A binder for this mRNA interferase from Acidobacteriota faces a mixed chemical problem. The site combines nonpolar side chains on helices, strands and loops with several arginines. Covering nonpolar surface releases water, whereas covering a charge is costly unless a polar partner takes the water's place.

Target sequence: MATLVGGPPPPPQPWRGEIWFVPFPSDPPGKFERPVVVISPDTRNQHPRADTVLVVPLSTTVRSSPTHITMKPGETGLDYVCDIQAESITTIRKETLRRPRTATRRLGEAQIREIARCVVKALGFLPDGL

Starting design, a 68-residue minibinder: SSERERNRARIKRLKKRAKHAFHPKVFIEALDKAEKKLNEISPDIMEAILDSLKILIDEDVAAAAASS

Predicted complex (target, then binder):
């Protein structure tokens, strides 16, 4: 049977809180994929006609910040310490998502709430003390 | 756009909910700011802001109900 009726195959459909990998445009081609956490709602993530998701990148450069969340080894499925950098929230196309080599890990609801708090603080919609 | 209109309607609903929060002024002011920036911020980023605010408002409303 034909496999490309109406266009290319559907992109990955992540769940909120999952750790995926994406190539960043500023990196040299073929050099790096960076881990990200998907923070967009599942109604968009899982929607067949939605092409994009919102992600927050993880960085191995750990710096204290009210908008960073430091993750212990294993919490993200990565074996090293990293920061979730809420101020670096960005829109990416679902087609650029790559699964981790190991099983995809998913953050819990408490961690997603902390990310939500950091996002709104970083974008200037809540004071730092809240 | 229809995305922006959905976000505007969502702001209205969140303001009604935030009135029942433990810190209603904080969230109402955040939502007023979001409404003023509807045309300045891309609809996708606004959706993320509103998704994040909803999570925080729901938590604060639950705290207010538990303390009453």
């Amino acid at each position: 049977m034909a496999t490309l009726v109406g266009g290319p195959p559907p992109p990955p459909q992540p769940w909120r809180g999952e750790i995926w990998f994406v190539p960043f445009p500023s990196d040299p081609p073929g050099k790096f994929e960076r881990p990200v956490v998907v923070i967009s709602p599942d109604t968009r993530n899982q929607h067949p006609r939605a092409d994009t998701v919102l992600v927050v990148p993880l960085s191995t450069t750990v710096r204290s910040s009210p908008t960073h969340i430091t993750m212990k080894p294993g919490e993200t499925g990565l074996d090293y310490v990293c920061d979730i950098q809420a101020e670096s929230i960005t829109t990416i196309r679902k087609e650029t998502l790559r699964r981790p080599r190991t099983a995809t890990r998913r953050l819990g609801e408490a961690q997603i709430r902390e990310i939500a708090r950091c996002v709104v603080k970083a974008l200037g919609f809540l004071p730092d003390g809240l | 756009s229809s995305e922006r209109e959905r976000n505007r309607a969502r702001i209205k609903r969140l303001k009604k909910r935030a009135k029942h929060a433990f810190h209603p002024k904080v969230f109402i002011e955040a939502l007023d700011k979001a409404e003023k920036k509807l045309n300045e911020i891309s609809p996708d980023i606004m959706e993320a802001i509103l998704d994040s605010l909803k999570i925080l408002i729901d938590e604060d409303v639950a705290a207010a109900a538990a303390s009453s």

All structures and binding outcomes here are computed, and none has been tested by experiment. Each round alters the working design, the best binder so far.

## Round 1: E59->R

With E59->R in helix 3, predicted affinity holds steady, and the change is dropped. Glutamate forms a salt bridge with target R117 and lies against R113. Arginine loses the bridge and brings a like charge near R113, yet still touches it, suggesting that charge pairing here is not decisive.

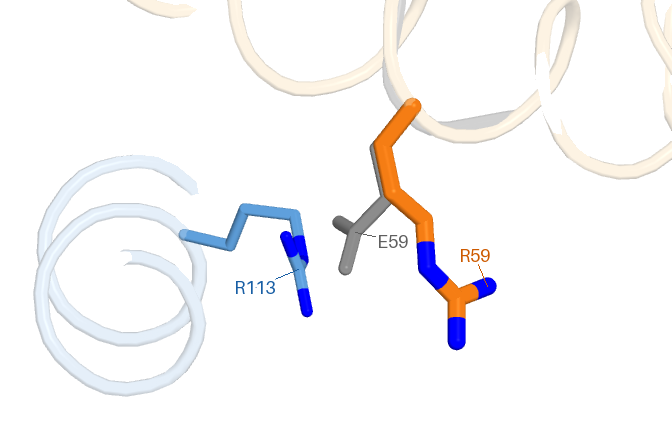
E59->R beside target R113, with the old binder laid onto the new pose, the old side chain gray, the new orange and the target blue. Throughout, dashed lines are the polar contacts of just the one model drawn; the description keeps to bonds found in a majority of the models.

## Round 2: K33->R, I45->V, I55->A

Combining K33->R, I45->V and I55->A makes predicted affinity fall sharply. Beforehand, binder K33 hydrogen-bonds to the backbone of target G124 and rests on F125, binder I45 grazes target L54 and L123, and binder I55 covers target R113 and A116. The variant cannot be placed reliably, so neither new contacts nor a single cause can be identified.

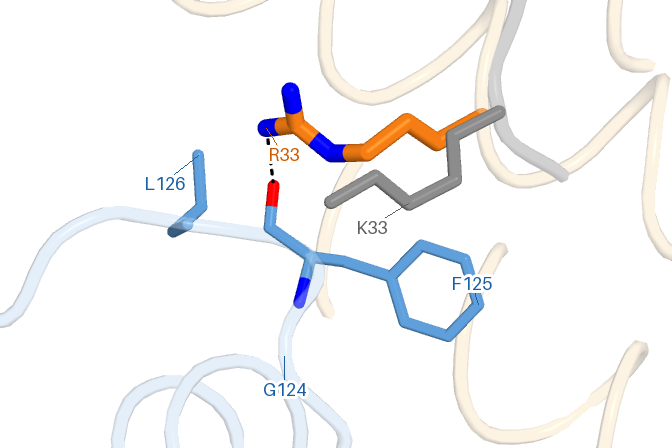
K33->R with target G124, F125 and L126.

## Round 3: F27->Y

After F27->Y in helix 2, predicted affinity rises, and tyrosine enters the working design. Phenylalanine touches target L126, whereas the more polar tyrosine has no consistent partner on the target. The contacts do not explain the gain.

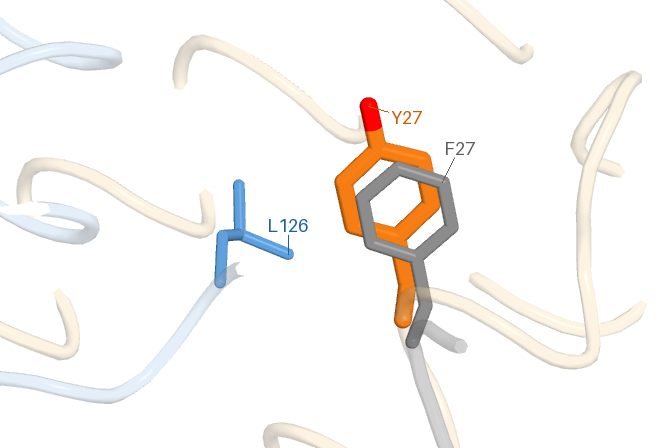
F27->Y near target L126.

## Round 4: E59->D

E59->D leaves predicted affinity about level, so glutamate stays. In the current model it bridges target R113 and R117, while the shorter aspartate reaches only R113. The second bridge appears dispensable.

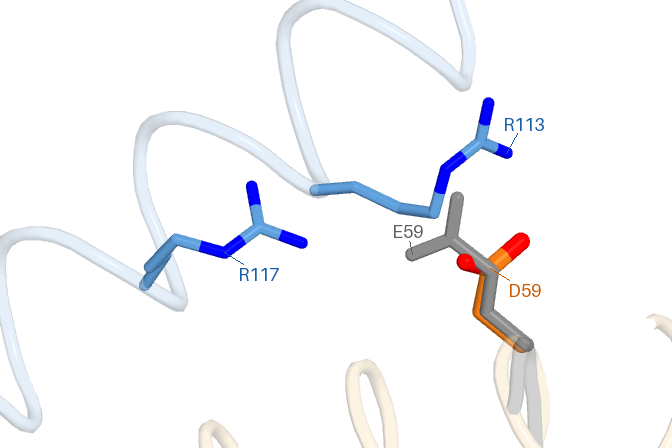
E59->D with target R113 and R117.

## Round 5: D44->E, E59->I

D44->E with E59->I makes the binder far less likely to bind, by the model. Binder position 44 goes from brushing target T91 to forming a salt bridge with R44 and a hydrogen bond with T52. Binder I59 still touches target R113 but loses both bridges. Since round 1 tolerates arginine there, lost charge pairing alone is a doubtful explanation.

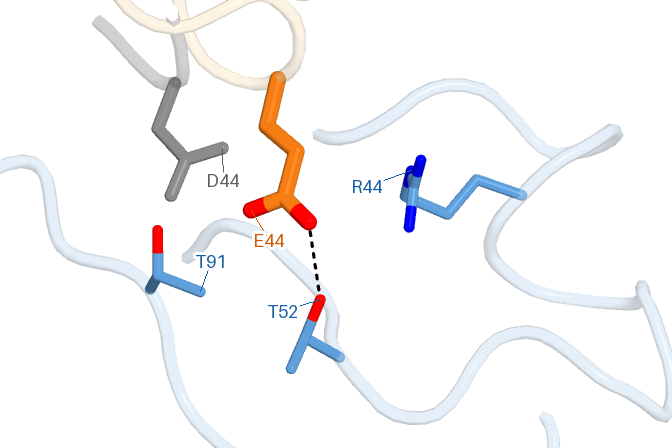
D44->E with target R44, T52 and T91.

## Round 6: E47->D, E59->M

When E47->D accompanies E59->M, predicted affinity decreases. Aspartate preserves the salt bridge to target R44, while methionine lies against target E109 and R113 without pairing charges. Binder I55 loses target R113, although binder I45, A48 and D51 gain contacts. Neither change can be blamed separately.

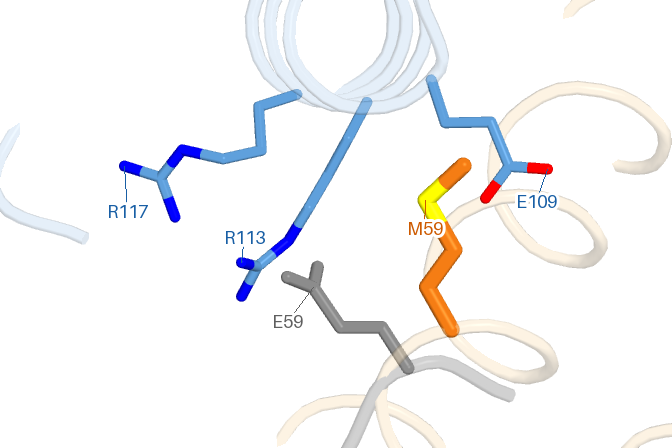
E59->M with target E109, R113 and R117.

## Round 7: K37->W, I49->M

K37->W and I49->M together leave the design less likely to bind, by the model. Tryptophan settles against target F125, which lysine only skims, and methionine retains isoleucine's partners, target L123 and F125. Binder I45 also gains contact with target L123. Added bulk or methionine's flexibility may carry a cost, but the contacts show no clear cause.

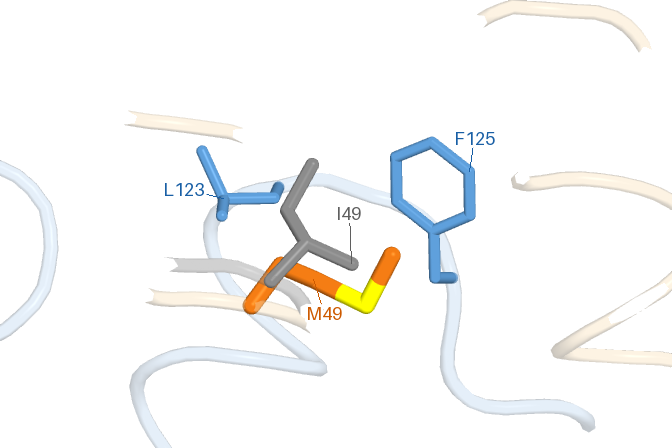
I49->M with target L123 and F125.

## Round 8: V26->I, K36->R, A63->K

With V26->I, K36->R and A63->K, predicted affinity increases, and all three are carried forward. Only binder position 26 consistently touches the target, meeting L130 before and after. The larger isoleucine may fit that leucine better, although the other changes could help indirectly through the binder's helices.

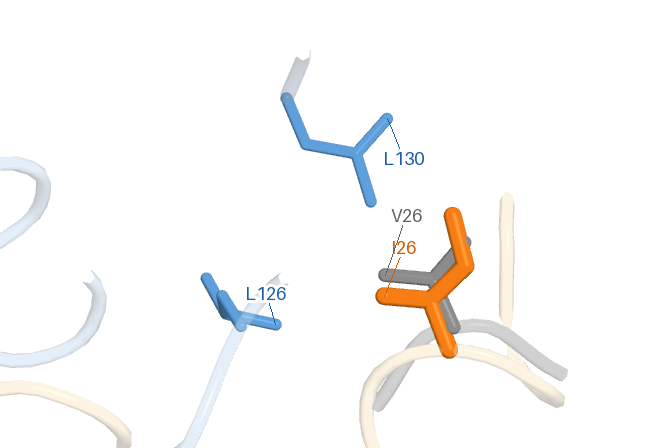
V26->I with target L126 and L130.

## Round 9: D51->M, S52->Y

Following D51->M and S52->Y in helix 3, predicted affinity falls steeply. Methionine keeps target P41 and adds R16. Serine sits against target A116 and V119, whereas tyrosine keeps A116 and reaches I39, hydrogen-bonding to its backbone. Binder I55 and L56 both lose target A116, suggesting that the added bulk displaces the helix.

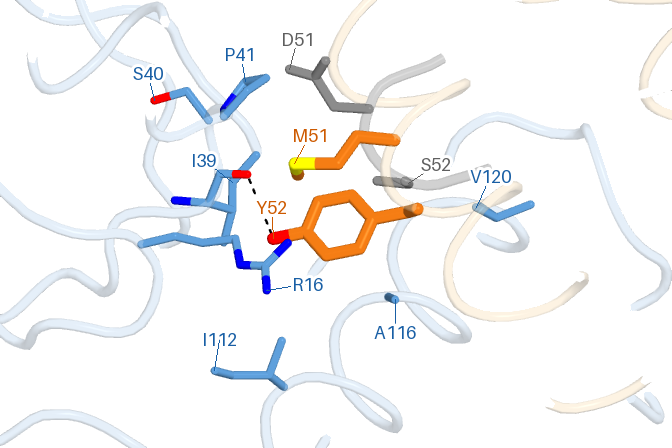
S52->Y and D51->M amid target residues including R16, I39, P41 and A116.

## Round 10: A30->W, K33->R, L53->Y

A30->W, K33->R and L53->Y give a design much less likely to bind, by the model. No trustworthy bound arrangement emerges. Large rings replace binder A30, which skirts target F125 and L126, and binder L53, which meets target V120, so crowding is plausible. K33->R may also disturb the hydrogen bond to target G124. It appears in round 2 as well, but never alone.

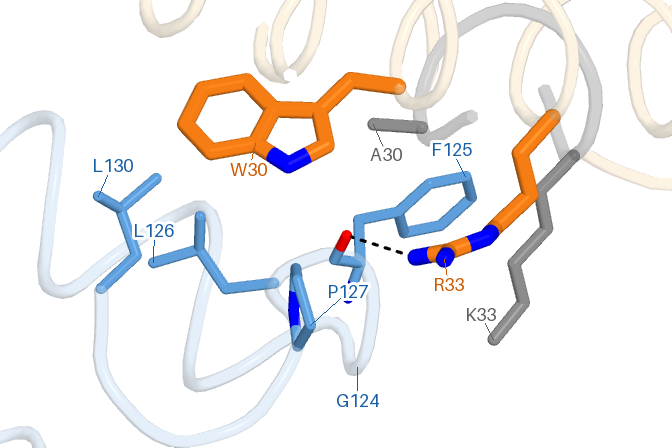
K33->R and A30->W with target G124, F125, L126, P127 and L130.

## Round 11: H23->K

H23->K has little effect on predicted affinity and is not kept. Neither side chain at this binder loop position makes lasting contact with the target, which fits the outcome.

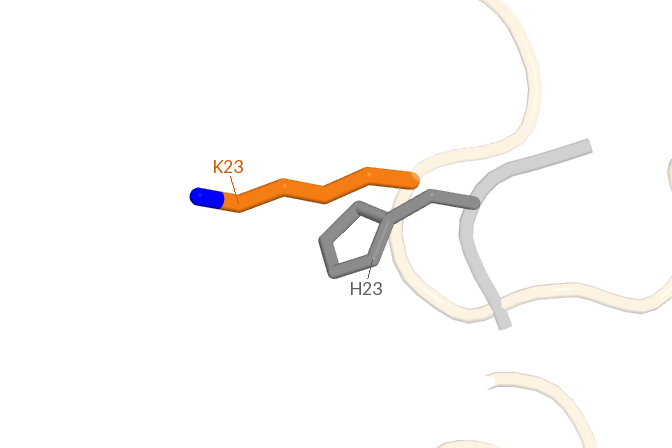
H23->K, with no target residue close enough to draw.

## Round 12: I55->D

With I55->D alone, predicted affinity decreases greatly. Isoleucine lies against target R113 and A116, but aspartate merely grazes R16. Binder A48, S52 and L56 lose contacts too, despite gains at D44 and L53. Nearby arginines do not necessarily call for an acid: this position appears to need nonpolar bulk to seat helix 3.

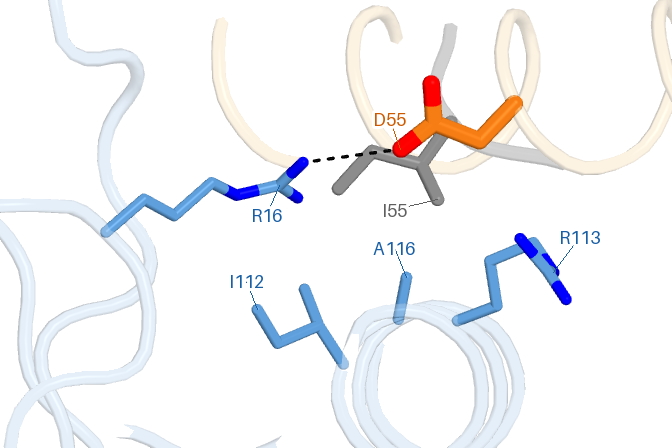
I55->D with target R16, I112, R113 and A116.

## Round 13: E47->F, I49->V

E47->F and I49->V make the binder more likely to bind, by the model, and both join the working design. Phenylalanine trades a salt bridge with target R44 for packing across P41, R44 and L54. Valine retains target L123 and F125, binder K37 gains target F125, and binder D51 bridges target R16. The ring's broader coverage is a plausible cause, though its effect is not isolated.

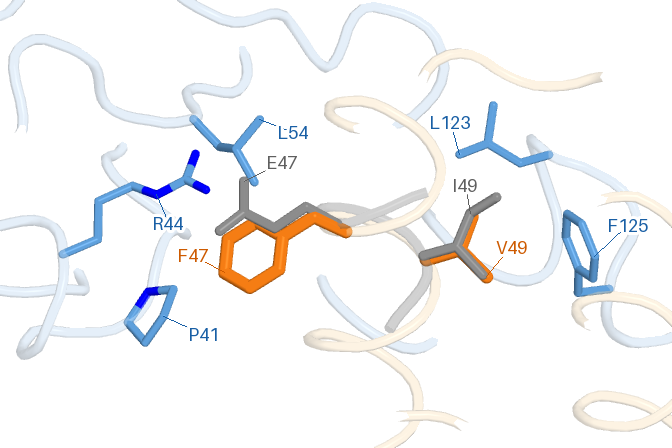
I49->V and E47->F with target P41, R44, L54, L123 and F125.

## Round 14: E29->A

After E29->A in helix 2, predicted affinity is essentially unchanged, and glutamate remains. Neither residue engages the target steadily, so this charge seems to matter little to the interface.

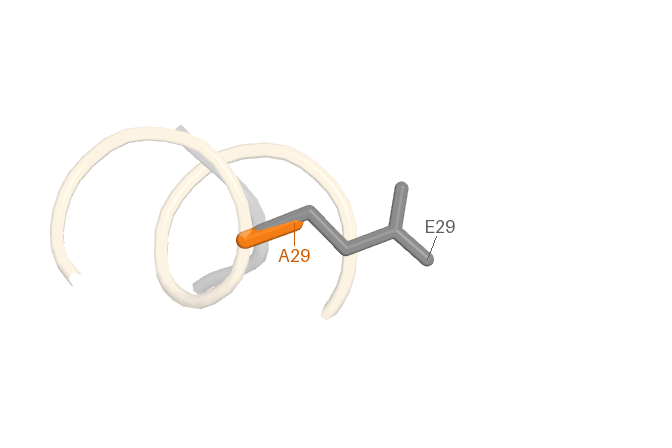
E29->A, with no target residue near enough to show.

## Round 15: I45->L, A48->E, I55->V

Under I45->L, A48->E and I55->V, predicted affinity falls substantially. Leucine meets target I89 and L123 more fully, but glutamate exchanges alanine's partners, target L54 and I89, for I39 and a bridge to R16. Valine keeps target R113 while losing R16 and A116. Binder F47 and V49 also shed contacts, suggesting a shifted helix that gains elsewhere cannot offset.

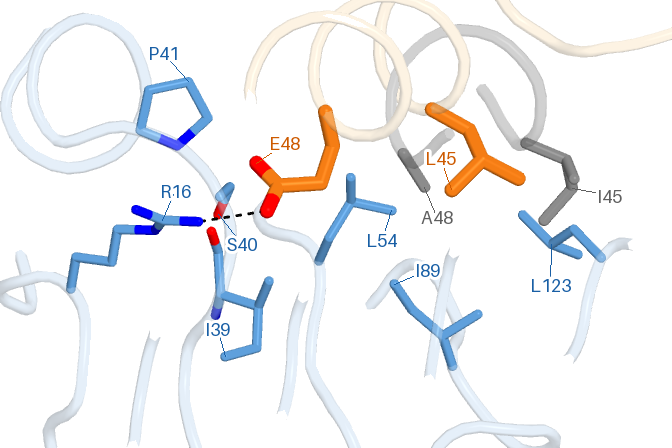
A48->E and I45->L amid target residues including R16, I39, L54, I89 and L123.

## Round 16: V49->T, S52->N

Pairing V49->T with S52->N brings a large decrease in predicted affinity. Threonine replaces a methyl with a hydroxyl and loses target L123, keeping F125. Asparagine holds target A116 but loses V119, while binder L56 gains target V120. Either change may put polar atoms against a surface that cannot satisfy them.

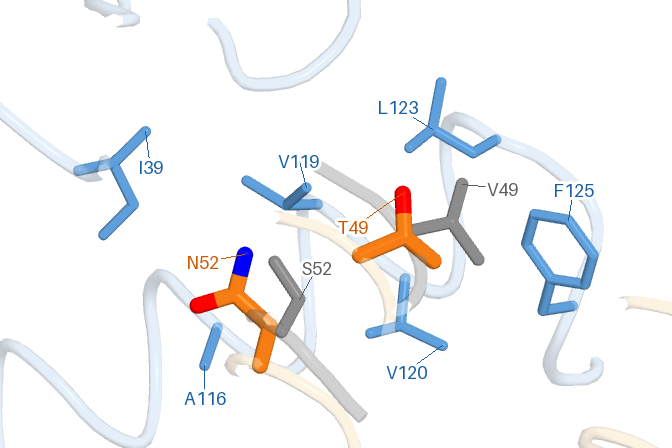
S52->N and V49->T amid target residues including A116, V119, L123 and F125.

## What the predictions favor

The best design comes from round 13 and carries V26->I, F27->Y, K36->R, E47->F, I49->V and A63->K. Its predicted affinity is far above that of the start, and its interface is modelled with confidence.

Final sequence: SSERERNRARIKRLKKRAKHAFHPKIYIEALDKAERKLNEISPDIMFAVLDSLKILIDEDVAKAAASS

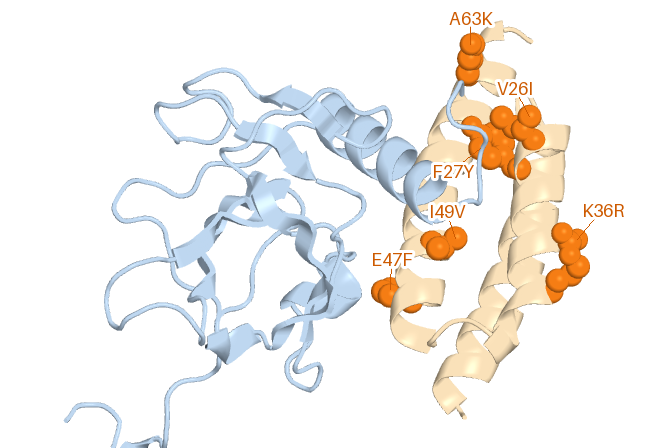
The final complex, with the target pale blue, the binder pale orange and side chains that differ from the start as orange spheres.

The predictions favor a closely fitted, mostly nonpolar face on helix 3. Aromatic F47 covers target P41, R44 and L54, while the binder's aliphatic V49, L53, I55 and L56 follow the target from R113 to F125. Binder I55 has the clearest individual support. Small residues appear to suit binder positions 48 and 52, and binder D51 supplies an acid for target R16.

On helix 2, the favored design keeps I26 against target L130 and K33 bonded to the backbone of target G124. Binder K33, A34, K37 and the loop residue I41 gather around target F125. Binder position 59 tolerates either charge, although both variants with a nonpolar residue there fare worse in the model.

The predictions argue against aspartate at binder position 55 and, from combined changes only, against enlarging positions 48 or 52, adding polarity at 49, or putting arginine at 33. A new salt bridge or hydrogen bond seems a poor trade when it disturbs the nonpolar fit.